# Heavy- and light-chain edits at a strand-and-helix site on an OsmC family protein

The target's only histidine lies on a β-strand at the center of the site studied here, with acidic side chains on the strands around it and a lysine-bearing helix nearby. The target is an OsmC family protein from the Terrabacteria group, possibly one domain of it. The binder is an antibody Fv, a heavy and a light variable domain. All structures and outcomes below are computed; none has been measured.

Target sequence: QRIDFKDIQIEAEVERNEAEANRIEKISMHFIVYADNLSQKKAEKALAISSKNCSMVQSVIGSIDIVESIEVIPLEDK

Starting design, heavy then light chain: VH: EVQLQQSGPELEKPGASVKISCMASGYTFTFFYMNWVKQSNGKSLEWIGNIFVRRGTIRYNQKFKDKATLTVDKSSSTAYMQLKSLTSEDSAVYYCARPNGRVASSTVMDYWGQGTSVTVSS VL: DIVMTQSPATLSVTPGDRVSLSCRASQSIEDFLHWYQQKSHESPRLLIKYVKPYGIPSRFSGSGSGSDFTLSINSVEPEDVGVYYCQNAYDYPATFGSGTKLEIK

A model of the two together, with the target as the first chain:
Amino acid sequence: QRIDFKDIQIEAEVERNEAEANRIEKISMHFIVYADNLSQKKAEKALAISSKNCSMVQSVIGSIDIVESIEVIPLEDK
Amino acid sequence: EVQLQQSGPELEKPGASVKISCMASGYTFTFFYMNWVKQSNGKSLEWIGNIFVRRGTIRYNQKFKDKATLTVDKSSSTAYMQLKSLTSEDSAVYYCARPNGRVASSTVMDYWGQGTSVTVSS
Amino acid sequence: DIVMTQSPATLSVTPGDRVSLSCRASQSIEDFLHWYQQKSHESPRLLIKYVKPYGIPSRFSGSGSGSDFTLSINSVEPEDVGVYYCQNAYDYPATFGSGTKLEIK
């Protein structure tokens, strides 16, 4: 099945701990995928796999609280 | 600490509506899905639907599409579920539940509210 | 909808026993399965996420993939009494098994 893809957007917020040298304490990310023929559950699976294989995420896990979520928005019809 | 505090028990007559609240604290409310679950007879669990708070994106189990309405109030960090046209089959305990933030699964239910009992009398 | 079938419905055991709870999906769900424990008068508690233990005692383990899954408790303790539910996390709607009641006898 083909995926008709247009765009990916990321909304993010960063929280810092002022008492601990203003270090990054939490990163919250929401991925927004504009596509047809991509189910929400398949997108969730893809993000989970990608996040687990991301060296940067794995390098900071345990010291930075990472929050990830995703939603798929169908491409607009005329 | 993550907490989900639900509104208290409801006793209603057939045909009425009820609105259950779920007040969230201890986390960034807008970056999580909120799930709702029905538990009938102390054992049957049914997923009603969820809402992604930041964008207001809602998914319903088709079984509950014409029964339940999910909303949120970001300013009070509170999620709501309204049940309409109540019948005795709606008598159950209803839970709100938040997924884990590290997995992208919107329906994993890591943190649960204490439950709200709804009883519909004839 | 993906149907989740759990067996047995009730499992009566003695503390220290090794037990296995079965969950079967009506189609392959890969490893996208969660397990919950619900004790009397409490909300469900997530035990196992994606077949793997999640912040729980080491005596609990999960196994399986595809359509057949097992929750194992290698030495049952009295506090393990409750109902155990499996949940499909592969497709909408999320669906639960009917539960296995674990009791001490």

Residues are numbered sequentially along each chain. In the starting model, heavy CDR1 and CDR2 cover the strands around the target's His30, heavy CDR3 reaches from Glu68 to the helix, and the light chain meets Lys41 and Lys45. Each trial edits the best design so far, called the parent.

## Trial 1: heavy Phe31Leu + light Phe32Gly + light Ala89Leu

Now, when it comes to heavy Phe31Leu + light Phe32Gly + light Ala89Leu, binding to the target is predicted to get worse. Heavy Phe31 lies against six target residues, from Glu11 to His30; Leu31 keeps only Ser28. Light Gly32 loses Phe32's packing on Lys45, and light Leu89 loses a backbone hydrogen bond to Lys41. Lost aromatic surface probably contributes, though the three edits cannot be separated. The parent stays.

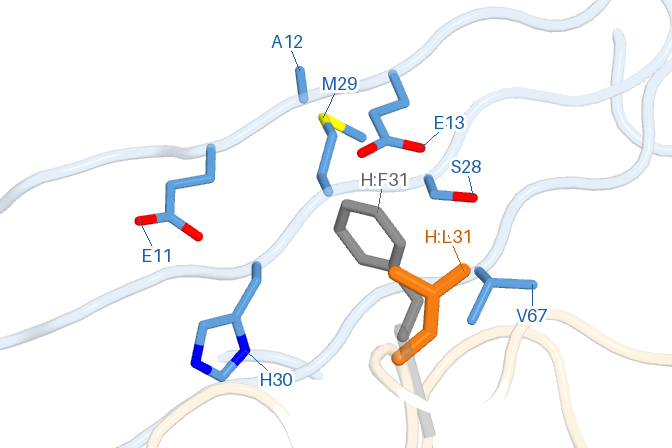
Heavy Phe31Leu, old side chain gray and new one orange, with target Glu11, Ala12, Glu13, Ser28, Met29, His30 and Val67 in blue. Throughout, dashed lines are the polar contacts of just the one model drawn; a bond that most other predictions lack is treated as absent in the text.

## Trial 2: heavy Ser106Arg + heavy Thr107Gln + light Ala89Gln

The heavy Ser106Arg + heavy Thr107Gln + light Ala89Gln change is predicted to hurt binding badly. In the parent, heavy Ser106 hydrogen-bonds to the target's Glu44, while heavy Thr107 and the light Ala89 backbone do so to Lys41. With the edits, the model settles on no reliable arrangement, so there are no new contacts to interpret. Bulkier side chains may crowd this junction. The parent is kept.

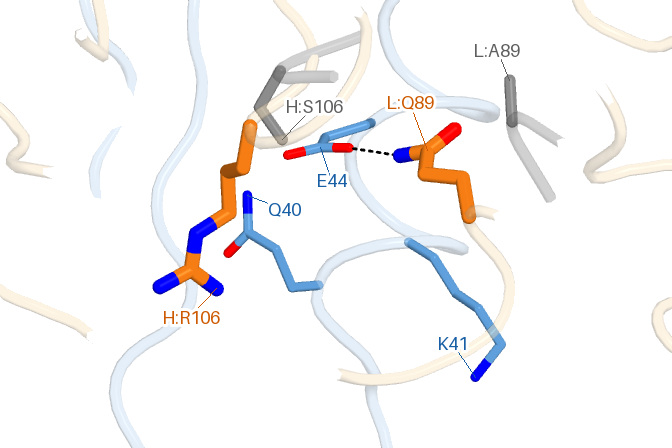
Heavy Ser106Arg and light Ala89Gln near target Gln40, Lys41 and Glu44.

## Trial 3: heavy Phe31Trp

Binding to the target after heavy Phe31Trp is predicted, tentatively, to be improved. Trp31 covers the same six residues as Phe31 and adds a hydrogen bond to the target's Glu13, while heavy Arg54 gives up its salt bridge there. The larger aromatic side chain, which can also hydrogen-bond, plausibly suits this mixed surface. Trp31 is carried forward.

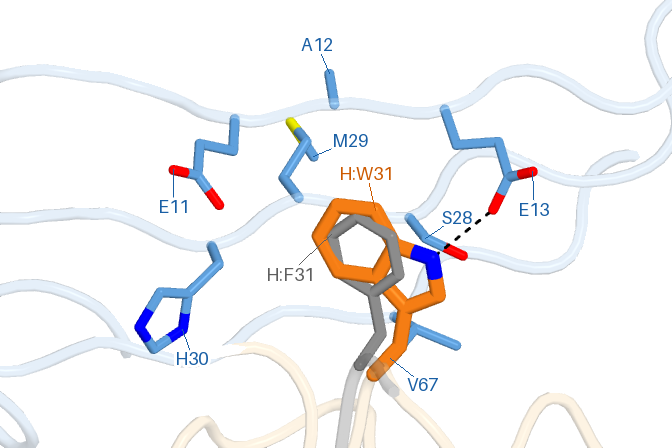
Heavy Phe31Trp with target Glu11, Ala12, Glu13, Ser28, Met29, His30 and Val67.

## Trial 4: heavy Thr28Ser + heavy Tyr33Phe + heavy Arg102Tyr

On the matter of heavy Thr28Ser + heavy Tyr33Phe + heavy Arg102Tyr, predicted binding is essentially unaffected. Ser28 keeps the hydrogen bond to the target's Lys26 and adds Glu15. Phe33 loses hydrogen bonds to Gln40 and the Ile70 backbone. Tyr102 gives up Arg102's salt bridge with Glu68 but packs more widely and bonds to Gln58. Gains and losses may offset each other. None of the three is adopted.

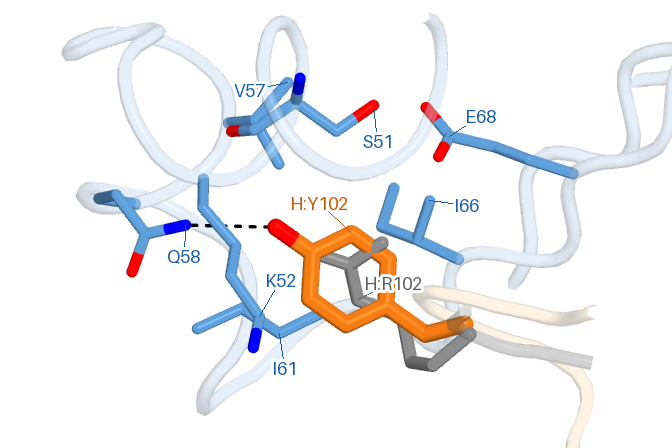
Heavy Arg102Tyr with target Ser51, Lys52, Val57, Gln58, Ile61, Ile66 and Glu68.

## Trial 5: heavy Ser105Leu

Judged against the parent, the heavy Ser105Leu variant's predicted hold on the target is looser. Ser105 only grazes the target's Glu44, whereas Leu105 packs against it. Nearby, heavy Val103 replaces Ala104 in touching Leu47, and a backbone bond to Glu68 passes from heavy Gly101 to Arg102. These contacts do not explain the loss. Ser105 remains.

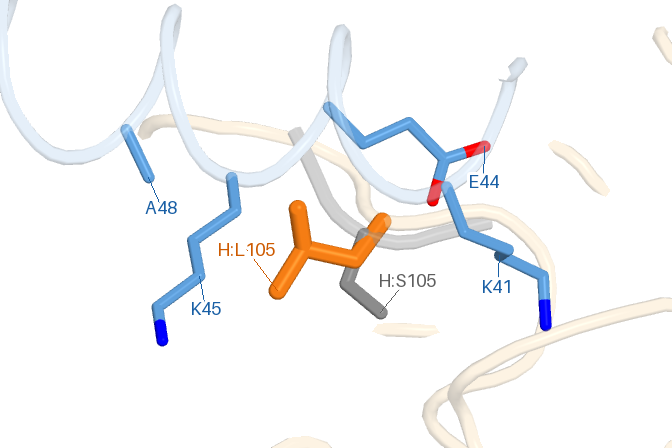
Heavy Ser105Leu with target Lys41, Glu44, Lys45 and Ala48.

## Trial 6: heavy Ala104Ser

Model output for heavy Ala104Ser: predicted binding to the target is about unaltered. Ala104 packs on the target's Leu47; Ser104 leaves it and makes only slight contact with Glu44. The lost patch is small, which may be why so little changes. Ala104 stays in the parent.

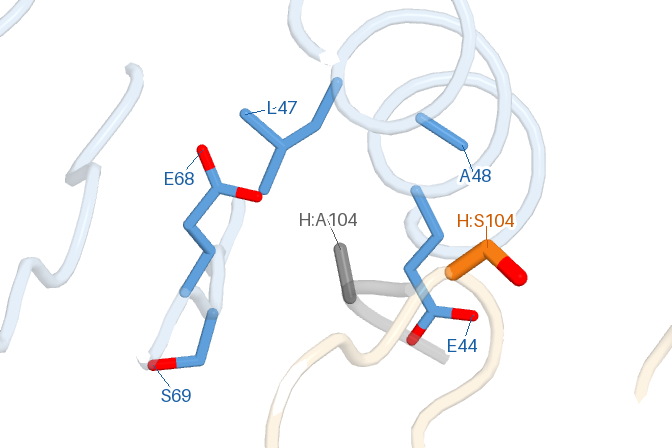
Heavy Ala104Ser with target Glu44, Leu47, Ala48, Glu68 and Ser69.

## Trial 7: heavy Arg102Tyr

Now, when it comes to heavy Arg102Tyr alone, binding is predicted to stay about where it was. Arg102 has a salt bridge with the target's Glu68 and a hydrogen bond to Ser51. Tyr102 exchanges these for a hydrogen bond to Gln58 and packing on Val57, while keeping Ile61 and Ile66. Aromatic packing plausibly compensates for the lost charge pair. Arg102 is retained.

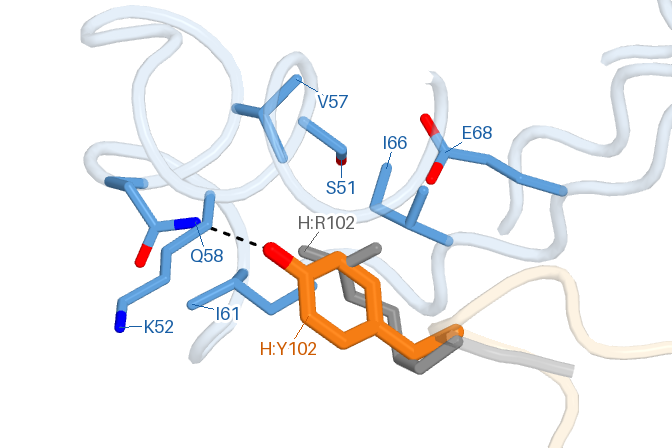
Heavy Arg102Tyr, tried alone, with target Ser51, Lys52, Val57, Gln58, Ile61, Ile66 and Glu68.

## Trial 8: heavy Tyr33Pro + heavy Phe52Ile + heavy Gly101Asp

The heavy Tyr33Pro + heavy Phe52Ile + heavy Gly101Asp change is predicted to hurt binding severely. Pro33 has no lasting contact, so Tyr33's bonds to the target's Gln40 and Ile70 backbone vanish. Ile52 moves from His30 to Glu71, and Asp101 loses Gly101's backbone bond to Glu68. Trp31 also shifts, leaving Glu11 and Ala12. Losing two aromatic rings likely matters, but the shares are unknown. The parent is unchanged.

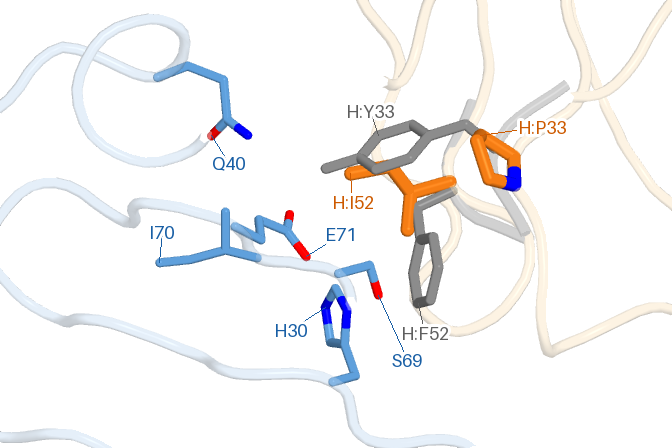
Heavy Phe52Ile and Tyr33Pro with target His30, Gln40, Ser69, Ile70 and Glu71.

## Trial 9: heavy Trp31Asp + heavy Arg59Tyr + light Tyr92His

Binding to the target after heavy Trp31Asp + heavy Arg59Tyr + light Tyr92His is predicted, tentatively, to be greatly reduced. Asp31 gains a salt bridge with the target's Lys26 but loses Trp31's broad packing. Tyr59 drops Arg59's contacts with Gln40, and light His92 makes only faint contact with Lys41. A small acid beside Glu11 and Glu13 is probably a poor match. All three edits are dropped.

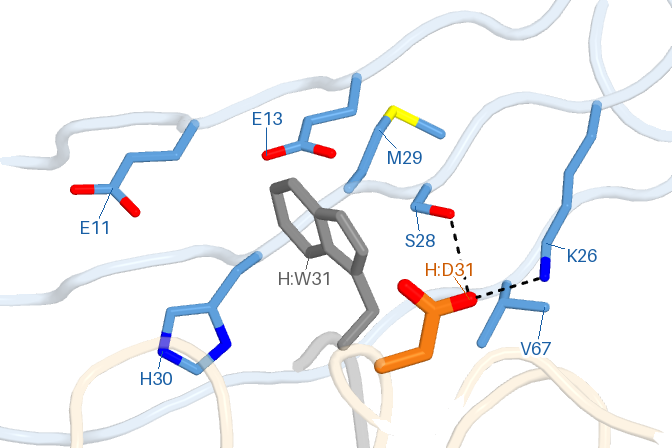
Heavy Trp31Asp with target Glu11, Glu13, Lys26, Ser28, Met29, His30 and Val67.

## Trial 10: heavy Phe52Leu + heavy Arg54Met + light Ala89Trp

On the matter of heavy Phe52Leu + heavy Arg54Met + light Ala89Trp, predicted binding suffers heavily. Leu52 still packs on the target's His30, and light Trp89 gains packing on Lys41. Met54, however, replaces Arg54's salt bridge to Glu11 with contact on His30. Losing positive charge beside an acidic strand may weigh most, though this trial cannot prove it. The parent stands.

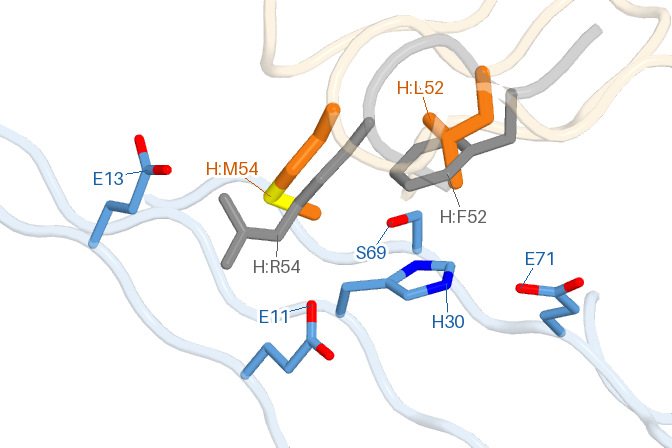
Heavy Phe52Leu and Arg54Met with target Glu11, Glu13, His30, Ser69 and Glu71.

## Trial 11: heavy Tyr33Asn + heavy Gly101Asp + light Phe32Ala

Judged against the parent, the heavy Tyr33Asn + heavy Gly101Asp + light Phe32Ala variant's predicted hold is far looser. The parent has Tyr33 bonded to the target's Gln40 and Ile70 backbone, Gly101 to Glu68 through backbones, and light Phe32 packed on Lys45. The edited complex has no dependable modelled pose. Two aromatic rings are gone, a plausible but unisolated cause. Nothing carries over.

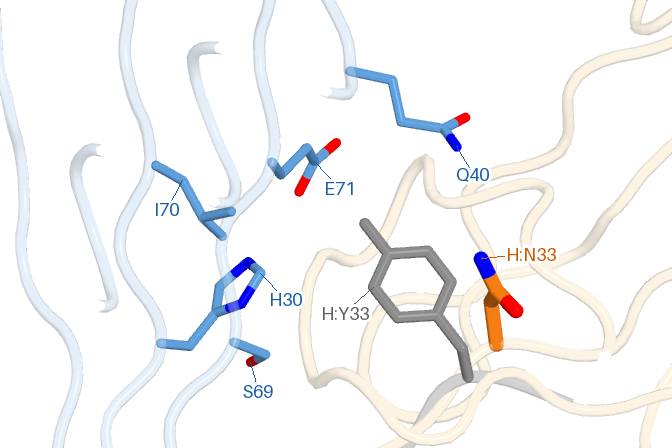
Heavy Tyr33Asn with target His30, Gln40, Ser69, Ile70 and Glu71.

## Trial 12: heavy Thr28Ser

Model output for heavy Thr28Ser: predicted binding to the target is nearly unaltered. Thr28 and Ser28 both hydrogen-bond to the target's Lys26. The two side chains share a hydroxyl and differ by one methyl group, which fits the small effect. Thr28 stays.

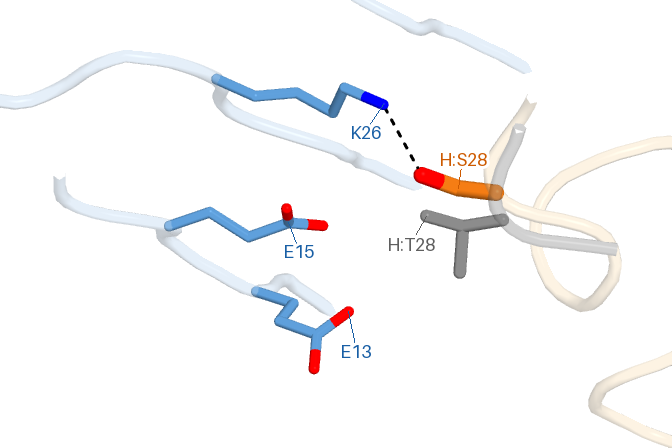
Heavy Thr28Ser with target Glu13, Glu15 and Lys26.

## Trial 13: heavy Arg54Lys + heavy Arg55Ala + heavy Gly101Ser

Now, when it comes to heavy Arg54Lys + heavy Arg55Ala + heavy Gly101Ser, binding is predicted to get much worse. Lys54 keeps its charge but scarcely meets the target's Glu11. Ala55 loses Arg55's salt bridges with Glu11 and Glu71 and its packing on Ile32. Ser101 loses contact, although Arg102 takes over the backbone bond to Glu68. The missing charge at 55 is a likely contributor. The parent holds.

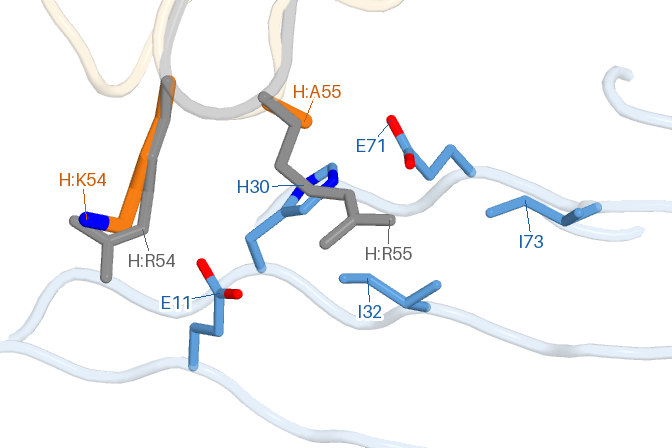
Heavy Arg55Ala and Arg54Lys with target Glu11, His30, Ile32, Glu71 and Ile73.

## Trial 14: heavy Thr28Ser + heavy Arg102Tyr + heavy Ala104Ser

The heavy Thr28Ser + heavy Arg102Tyr + heavy Ala104Ser change is predicted to help binding. Ser28 bonds to the target's Glu15 and Lys26. Tyr102 packs on Val57, Ile61, Ile66 and Glu68 and bonds to Gln58. Ser104 leaves Leu47, and Ser105 gains a bond to Glu44. Each edit alone is roughly neutral, and the contacts do not show why the set does better. All three enter the parent.

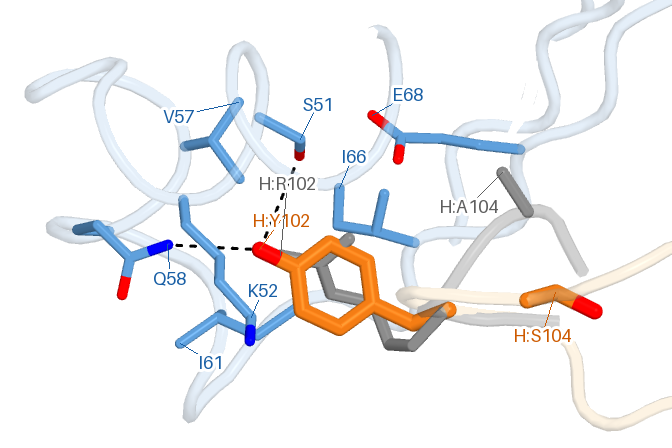
Heavy Arg102Tyr and Ala104Ser with target Ser51, Lys52, Val57, Gln58, Ile61, Ile66 and Glu68.

## Trial 15: heavy Trp31Leu + heavy Arg54Leu + heavy Arg55Tyr

Binding to the target after heavy Trp31Leu + heavy Arg54Leu + heavy Arg55Tyr is predicted, tentatively, to be sharply reduced. The parent combines Trp31's broad packing with arginine salt bridges to the target's Glu11 and Glu71. The edits remove both features, and no trustworthy pose emerges. Losing two positive charges near these acids probably hurts, but the edits are inseparable. The parent remains.

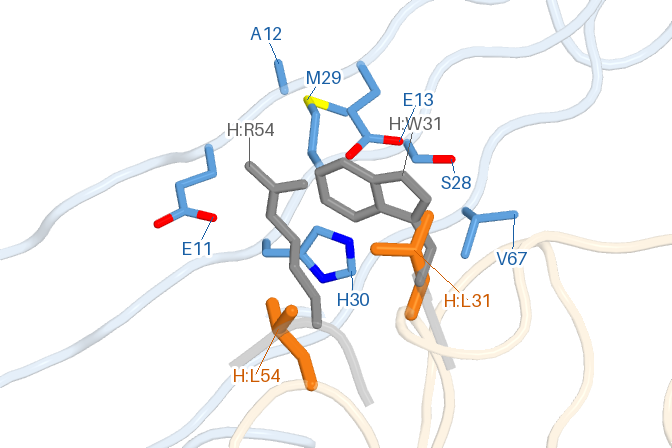
Heavy Trp31Leu and Arg54Leu with target Glu11, Ala12, Glu13, Ser28, Met29, His30 and Val67.

## Trial 16: heavy Trp31His

On the matter of heavy Trp31His, predicted binding suffers greatly. His31 keeps the hydrogen bond to the target's Glu13 but packs only on Ser28, leaving Glu11, Ala12, Met29 and His30. As the only edit, it suggests that the bond cannot replace Trp31's larger aromatic surface. Trp31 is kept.

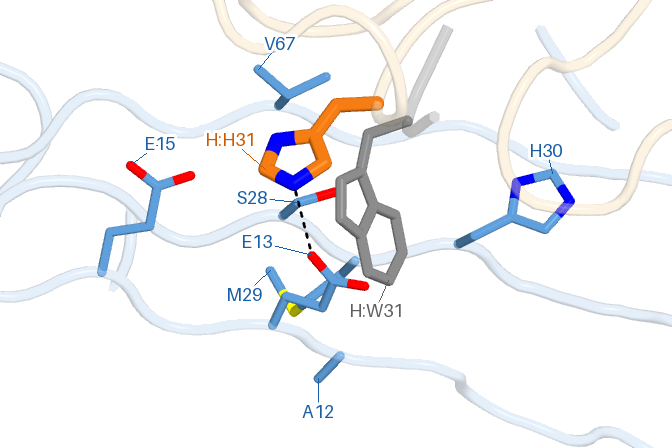
Heavy Trp31His with target Ala12, Glu13, Glu15, Ser28, Met29, His30 and Val67.

## Trial 17: heavy Tyr33Lys

Judged against the parent, the heavy Tyr33Lys variant's predicted hold is far looser. Tyr33 bonds to the target's Ile70 backbone; Lys33 only brushes Gln40 and Ile70, and heavy Arg55 stops packing on Glu71. Phe33 also lost that bond, in a combination that broke even, so the missing aromatic ring is the likelier problem. Tyr33 stays.

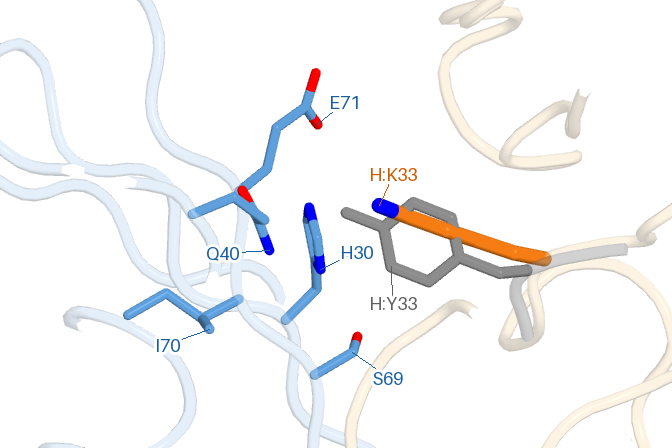
Heavy Tyr33Lys with target His30, Gln40, Ser69, Ile70 and Glu71.

## Trial 18: heavy Ser28Glu + heavy Ser105Leu + light Tyr92Asp

Model output for heavy Ser28Glu + heavy Ser105Leu + light Tyr92Asp: predicted binding to the target is improved. Glu28 forms a salt bridge with the target's Lys26, despite lying near Glu13 and Glu15. Leu105 packs on Glu44 but loses Ser105's hydrogen bonds. Light Asp92 replaces packing on Gln40 and Lys41 with a salt bridge to Lys41. The new charge pairs may help, but no edit can be credited alone. All three are carried forward.

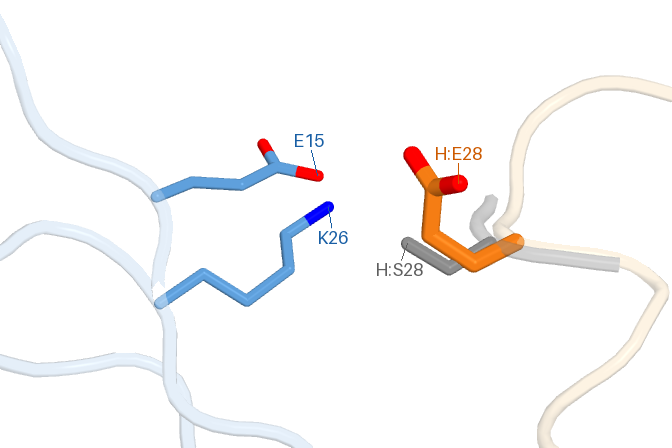
Heavy Ser28Glu with target Glu15 and Lys26.

## The best design

The design from Trial 18 is the overall best, and its binding is predicted to be far better than the starting design's.

Final design, heavy then light chain: VH: EVQLQQSGPELEKPGASVKISCMASGYEFTWFYMNWVKQSNGKSLEWIGNIFVRRGTIRYNQKFKDKATLTVDKSSSTAYMQLKSLTSEDSAVYYCARPNGYVSLSTVMDYWGQGTSVTVSS VL: DIVMTQSPATLSVTPGDRVSLSCRASQSIEDFLHWYQQKSHESPRLLIKYVKPYGIPSRFSGSGSGSDFTLSINSVEPEDVGVYYCQNAYDDPATFGSGTKLEIK

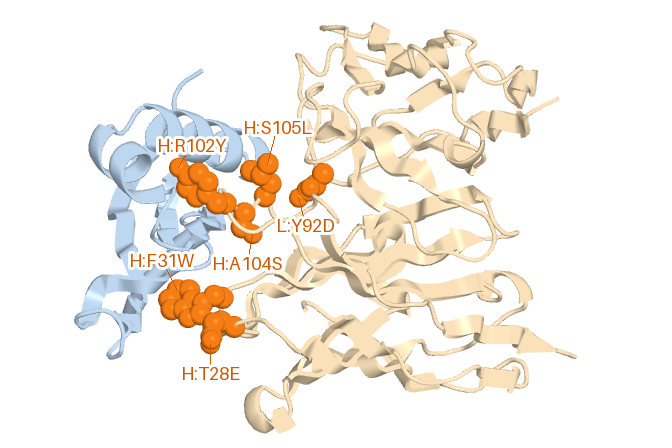
The whole final complex, target pale blue and binder pale orange, with side chains that differ from the start as orange spheres.

## What this target wants from a binder

The predictions most clearly favor a large aromatic side chain at heavy 31, against the strand surface around Met29 and His30. Trp is preferred to Phe, and His fails when tested alone. Heavy 33 also favors an aromatic ring: Lys fails alone, while Phe is tolerated in a combination.

Arginines at heavy 54 and 55 suit the target's Glu11 and Glu71. Replacements there appear only in losing groups, so their separate importance is less certain. The same caution applies to keeping heavy Phe52 over His30, heavy Gly101, and light Phe32 and Ala89 near the helix.

Heavy 102 accepts Arg or Tyr; Tyr suits the pocket formed by Val57, Gln58, Ile61 and Ile66. Heavy 28 can be small and polar, or acidic to pair with Lys26. Near the helix, acids on the light chain suit Lys41, Lys42 and Lys45. Heavy Leu105 depends on context: it is unfavorable alone in an earlier parent but present in the best design.

The predictions advise against shrinking heavy 31, removing the ring at heavy 33, or giving up positive charge beside the acidic strands.